Side-chain requirements of a minibinder for a bacterial DUF309 domain

A helical surface that mixes polar and nonpolar side chains poses a chemical problem: a binder must cover the hydrophobic groups without stranding the neighbouring amides and carboxylates away from water. The site considered here, on a bacterial DUF309 domain-containing protein, is of this kind, with proline, valine, isoleucine and tyrosine set among histidine, glutamine and glutamate. Nothing is assayed, and all structures and effects on binding are a model's predictions.

Target sequence: MQPLKPHQTVLWQQGLYCFNQGAYFEAHEIFEELWRSLPPPQKTSLQGLIQVAVACVHLHRQNERGARSLFKKAAQNLSTGPLPSGNQAALLKQIEAWLNWLEQSPDKRSEAPNWPSLAP

Starting sequence of the 86-residue minibinder: SEEKEEEVFKFFLKGMKDIRKKVKEGKPLTEKDIDQAMKVLNKTLKKALGKELPKEDEPAIRKSVSRMLKKGQMRLLFEVVLAAYQ

The binder meets the site with its third and fourth helices. Helix 3 runs from the target's His7 past Val10 and Gln14 to Glu26, Ile30 and Glu33, while helix 4 lies against the target's Pro6, Thr9, Val10, Gln13 and Tyr17. Each round makes one substitution in the best design so far and is judged against that design.

1. Basically, Asp57Glu pushes predicted binding downward. In helix 3, Asp57 rests against the target's His7. The longer glutamate also reaches target Pro6 and forms hydrogen bonds with His7, including its backbone, but the binder's Val81 loses contact with target Val10. Exposed hydrogen bonds often gain little over those made with water, and these may not repay the lost nonpolar contact. Asp57 stays.

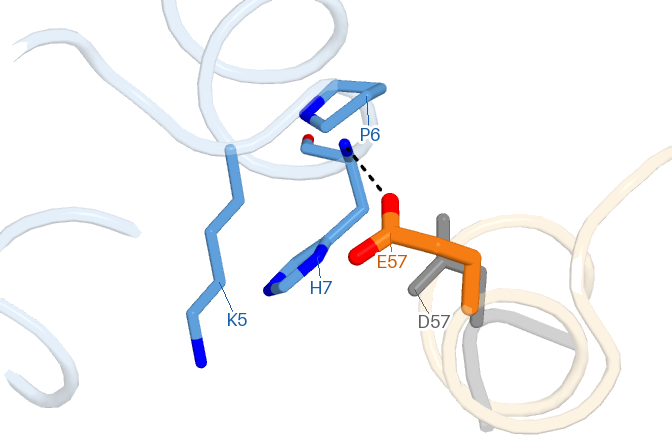
Asp57Glu beside target Lys5, Pro6 and His7, with the old side chain in gray, the new one in orange and the target's residues in blue. Throughout, dashed lines are the polar contacts of just the one model drawn; the text counts only contacts that most of the models share.

2. Following Val81Leu, the target is expected to be bound less well than by the starting design. Val81, in helix 4, sits against the target's Val10, whereas leucine makes no persistent contact with the target. Both are hydrophobic, so the difference is probably one of shape, with the compact, β-branched valine fitting where the longer leucine does not. Valine is retained.

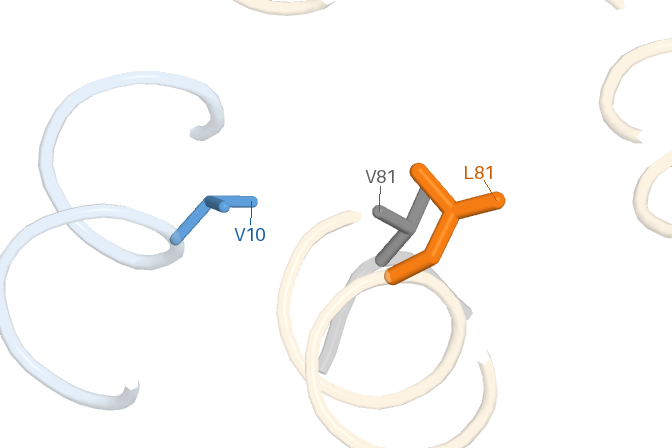
Val81Leu with target Val10.

3. In silico, Ala83Lys should raise affinity for the target substantially. Ala83, in helix 4, has no lasting contact with the target, and the lysine only grazes target Gln13. Elsewhere, the binder's Lys71 loses its close packing against target Glu26. These contacts do not explain so large a gain, although a longer-range electrostatic effect is conceivable. Lys83 is carried forward in the new best design.

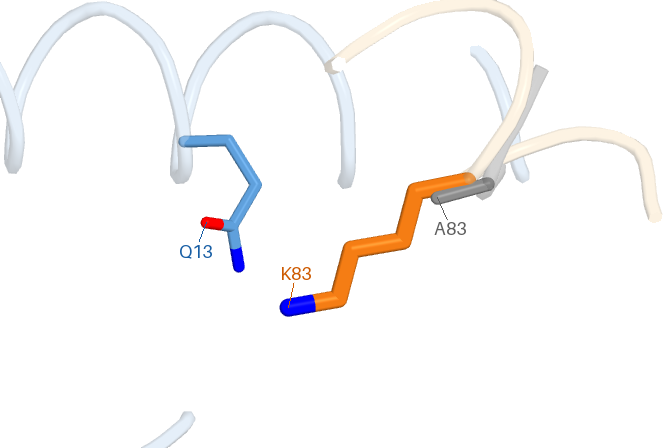
Ala83Lys with target Gln13.

4. Next to the best design so far, the Leu76Pro variant is predicted to bind the target far worse. Leu76, in helix 4, lies against the target's Tyr17, which proline scarcely reaches. The binder's Lys71 regains its packing against target Glu26, evidently without making up the loss. Proline offers less nonpolar reach and lacks the amide hydrogen used in helical hydrogen bonding, so both the contact and the local backbone may suffer. Leucine remains.

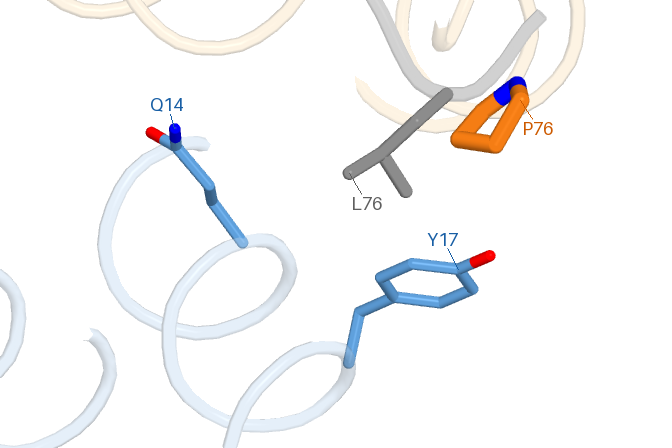
Leu76Pro with target Gln14 and Tyr17.

5. Variant Arg67Tyr behaves in the model as a severely compromised binder. From helix 3, Arg67 lies along the target's Gln14 and Ile30 and forms a salt bridge with Glu33. Tyrosine keeps only the Ile30 contact. New hydrogen bonds appear from binder Asp57 to target His7 and from binder Ser64 to target Gln14, but they apparently cannot replace a side chain that combines a long aliphatic stem with a charged tip. The substitution is discarded.

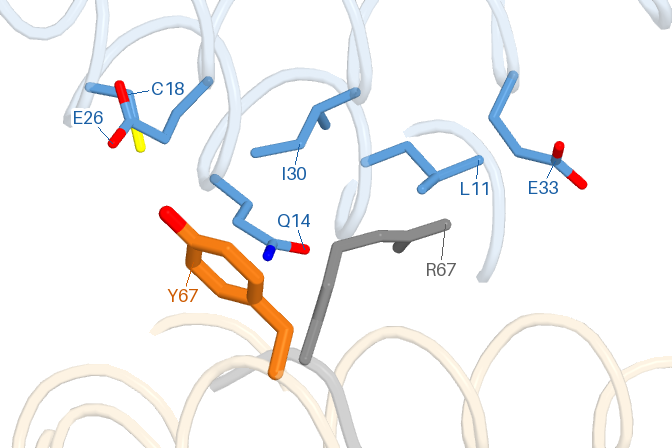
Arg67Tyr among target residues including Gln14, Ile30 and Glu33.

6. Arg67Met pushes computed binding sharply downward. Methionine resembles the flexible stem of arginine and still meets the target's Ile30, but the Gln14 contact and the Glu33 salt bridge are lost. Binder Asp57 again gains a hydrogen bond to target His7. Since an unbranched side chain also fares badly, the bulk of the tyrosine ring is unlikely to be the whole explanation for the previous round. Arginine is kept.

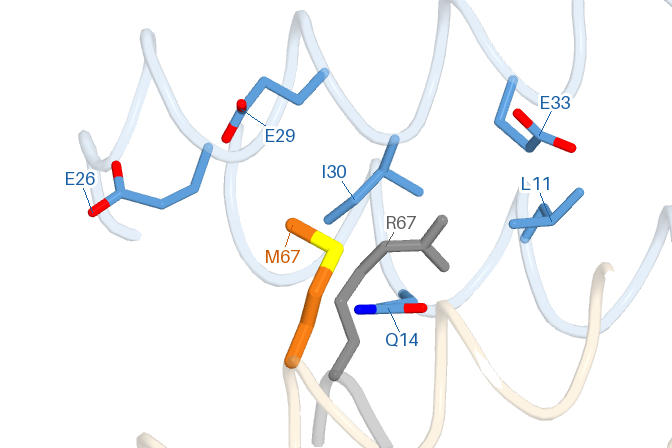
Arg67Met among target residues including Gln14, Ile30 and Glu33.

7. Following Val80Tyr, the target is predicted to be bound much more weakly than by the best design so far. Val80, in helix 4, contacts the target's Gln13, and tyrosine extends to Gln14 as well. The added contact does not account for the decline. One possibility is that the large ring crowds Gln14, against which the binder's Arg67 and Met68 already lie. Val80 is left in place.

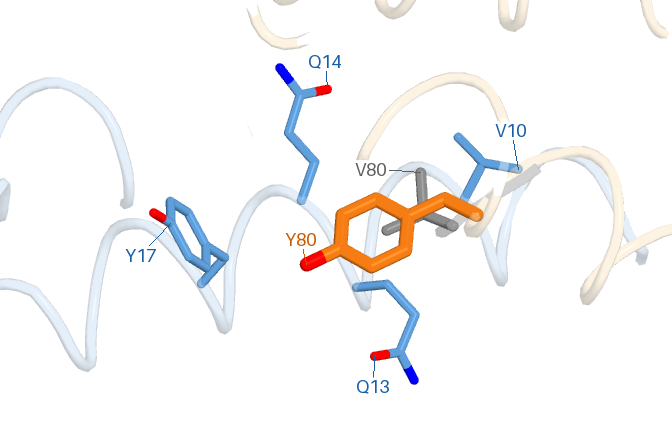
Val80Tyr with target Val10, Gln13, Gln14 and Tyr17.

8. In silico, Lys71Glu should leave affinity for the target essentially unaltered. At this stage Lys71, in helix 3, only brushes the target's Glu26, and the glutamate makes no steady contact at all. Reversing a charge beside a carboxylate might be thought costly, so the tolerance suggests a peripheral position where the side chain can turn toward solvent. With no clear gain, lysine is retained.

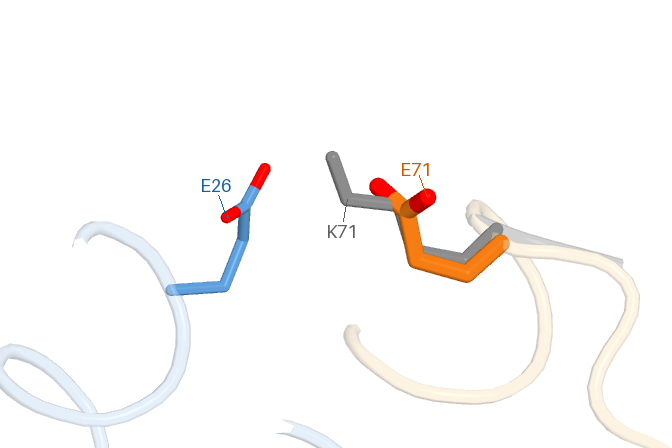
Lys71Glu with target Glu26.

9. Compared with the best design so far, the Tyr85His variant is modelled to bind the target far more weakly. Near the end of helix 4, both side chains contact the target's Pro6. Within the binder, Asp57 gains a hydrogen bond to target His7 and Lys83 settles against target Gln13, while Ile61 parts from target Val10. Aromatic rings pair well with proline, and the smaller, more polar imidazole may cover it less effectively, though the shifts elsewhere could also contribute. Tyrosine stays.

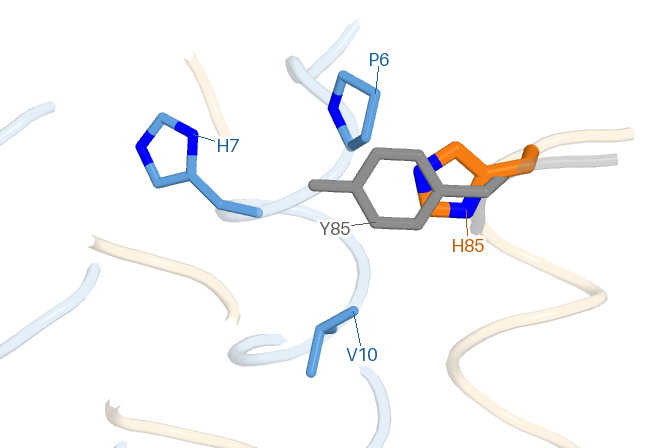
Tyr85His with target Pro6, His7 and Val10.

10. Variant Arg67Leu behaves as a greatly weakened binder in the prediction. Leucine preserves the contact with the target's Ile30 but gives up Gln14 and the Glu33 salt bridge. Binder Asp57 and Ser64 gain hydrogen bonds to target His7 and Gln14, respectively, and binder Gln73 meets target Tyr17. Aromatic, linear and branched replacements thus all fare alike, which points to arginine's charge and reach, although these variants cannot separate the two. Arg67 remains.

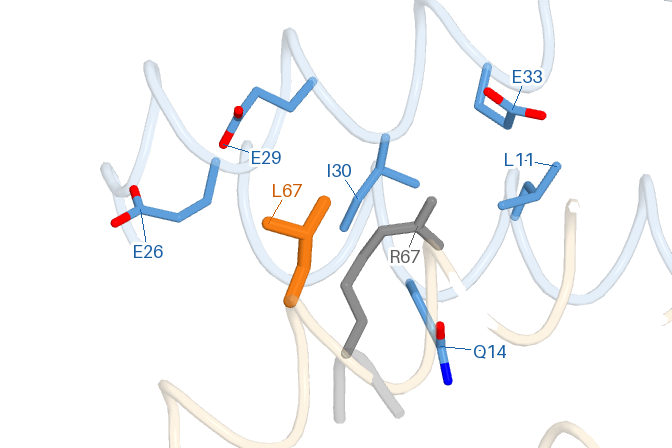
Arg67Leu among target residues including Gln14, Ile30 and Glu33.

11. Basically, Met68Phe moves predicted binding upward. Met68, in helix 3, contacts the target's Gln14, and phenylalanine keeps that contact while extending to Val10. The binder's Val80 now meets target Val10 as well. The broad, rigid ring plausibly completes a hydrophobic cluster around this valine, drawing on both binder helices. Phe68 joins Lys83 in the best design so far.

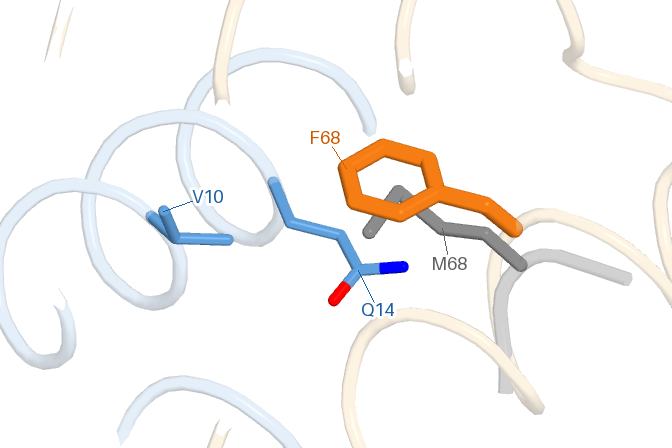
Met68Phe with target Val10 and Gln14.

12. Following Ile61Val, the target should be bound about as well as by the best design so far. Ile61, in helix 3, touches the target's His7 and Val10, whereas valine, one carbon smaller, reaches only His7. The lost contact may be dispensable because the binder's Phe68, Val80 and Val81 still surround Val10. Isoleucine is kept, as the substitution offers no predicted advantage.

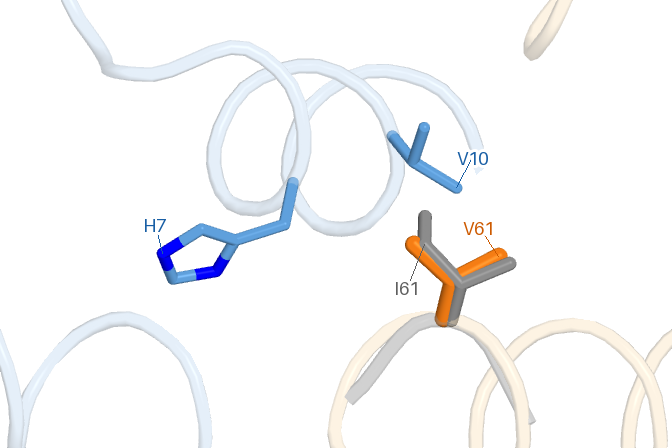
Ile61Val with target His7 and Val10.

13. In silico, Leu76Pro, now made alongside Phe68, should lower affinity for the target drastically. Leucine lies against the target's Tyr17 as before, but the model cannot place the proline variant on the target with confidence, so no new contacts can be assigned. The outcome agrees with round 4 and suggests that Phe68 does not offset proline at this position. The variant is set aside.

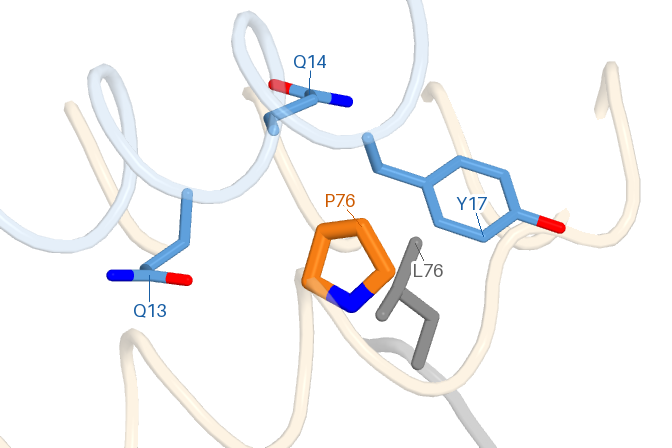
Leu76Pro, with the variant laid onto the earlier design's pose, beside target Gln13, Gln14 and Tyr17.

14. Next to the best design so far, the Leu76Met variant is predicted to bind the target about equally well. Methionine takes over leucine's contact with the target's Tyr17. Taken with the proline results, this suggests that the position needs a helix-compatible nonpolar side chain long enough to reach the ring, and that its exact shape matters less. Leu76 is retained.

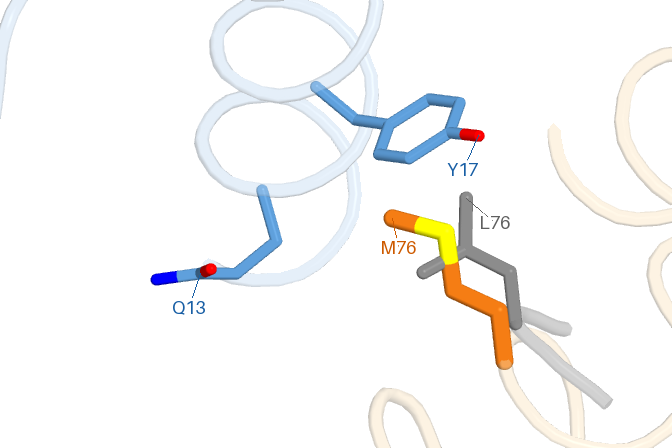
Leu76Met with target Gln13 and Tyr17.

15. Variant Phe68Gln behaves in the model as a badly compromised binder. Glutamine still meets the target's Gln14 but no longer reaches Val10, and the binder's Arg67 also loses its contact with Gln14. A flexible polar amide is probably a poor replacement for a ring that shields a hydrophobic residue and may also support the neighbouring arginine. Phenylalanine stays.

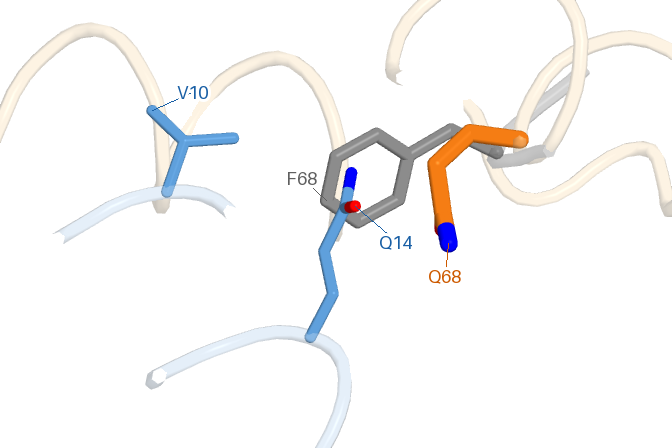
Phe68Gln with target Val10 and Gln14.

16. Ala84Gly pushes expected binding downward. The methyl group of Ala84, in helix 4, nestles against the target's Pro6 and Thr9, and glycine leaves only a faint contact with either. Removing the methyl presumably opens a small gap, and glycine's backbone freedom may also loosen the helix. Alanine is kept.

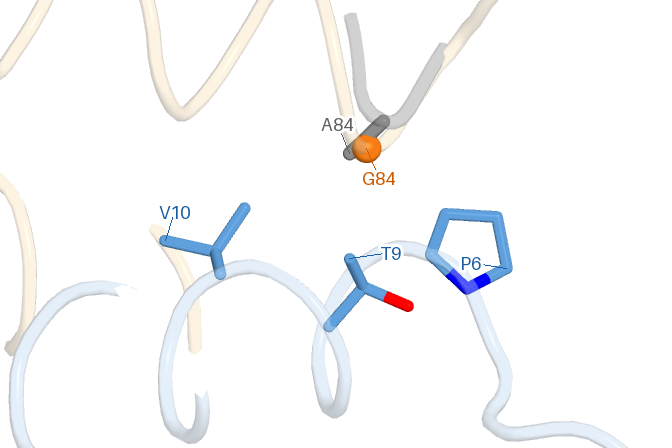
Ala84Gly with target Pro6, Thr9 and Val10.

17. Following Phe68Leu, the target is predicted to be bound far worse than by the best design so far. Leucine maintains the contact with the target's Gln14 but loses Val10, and the binder's Val80 parts from Val10 too. Hydrophobicity alone therefore seems insufficient. Of the residues examined here, only phenylalanine spans both target side chains, which probably underlies its advantage over methionine, glutamine and leucine. Phe68 remains.

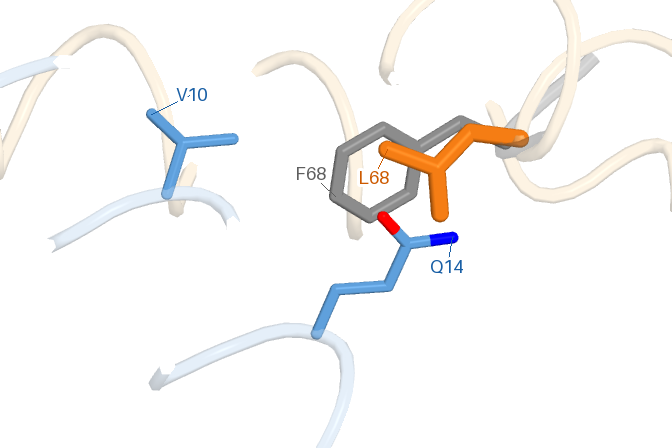
Phe68Leu with target Val10 and Gln14.

The best design overall is that of round 11, Met68Phe+Ala83Lys. Its interface is modelled with confidence, and it is predicted to bind far better than the starting design.

Final sequence: SEEKEEEVFKFFLKGMKDIRKKVKEGKPLTEKDIDQAMKVLNKTLKKALGKELPKEDEPAIRKSVSRFLKKGQMRLLFEVVLKAYQ

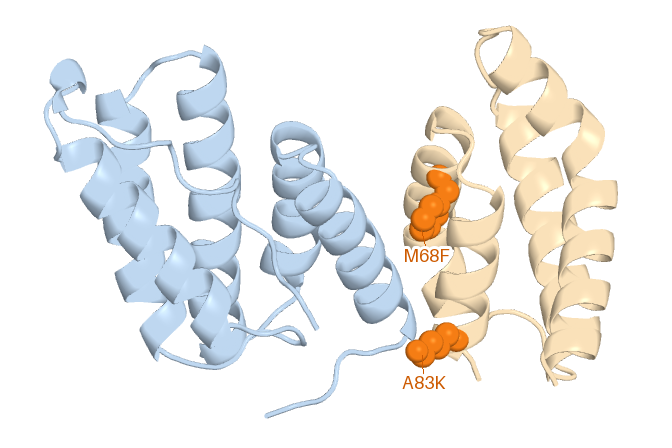
The whole final complex, with the target in pale blue, the binder in pale orange and the side chains that differ from the start as orange spheres.

For this target, the predictions favor an interface built around its Val10 and Gln14. In helix 3 of the binder, they favor an aromatic ring at position 68 that spans both residues, and arginine at 67, lying across target Gln14 and Ile30 to pair with Glu33. In helix 4, they favor compact valines at 80 and 81 beside target Val10, alanine at 84 against Pro6 and Thr9, tyrosine at 85 over Pro6, and leucine or methionine at 76 against Tyr17. Lysine at 83 brings a large predicted gain, for reasons its contacts leave open. There is more latitude at binder position 61, which accepts valine, and at 71, which tolerates charge reversal even though Lys71 forms a salt bridge with target Glu26 in the final model.

The predictions argue against uncharged replacements for the binder's Arg67, glutamine or leucine at 68, proline at 76, glycine at 84, histidine at 85, and the larger side chains tried at 57, 80 and 81. Extra hydrogen bonds to target His7 or Gln14 are a poor guide, since they appear only in variants predicted to bind worse. What the model favors is close nonpolar coverage of the target's Pro6, Val10 and Tyr17, with a positive charge held against Glu33.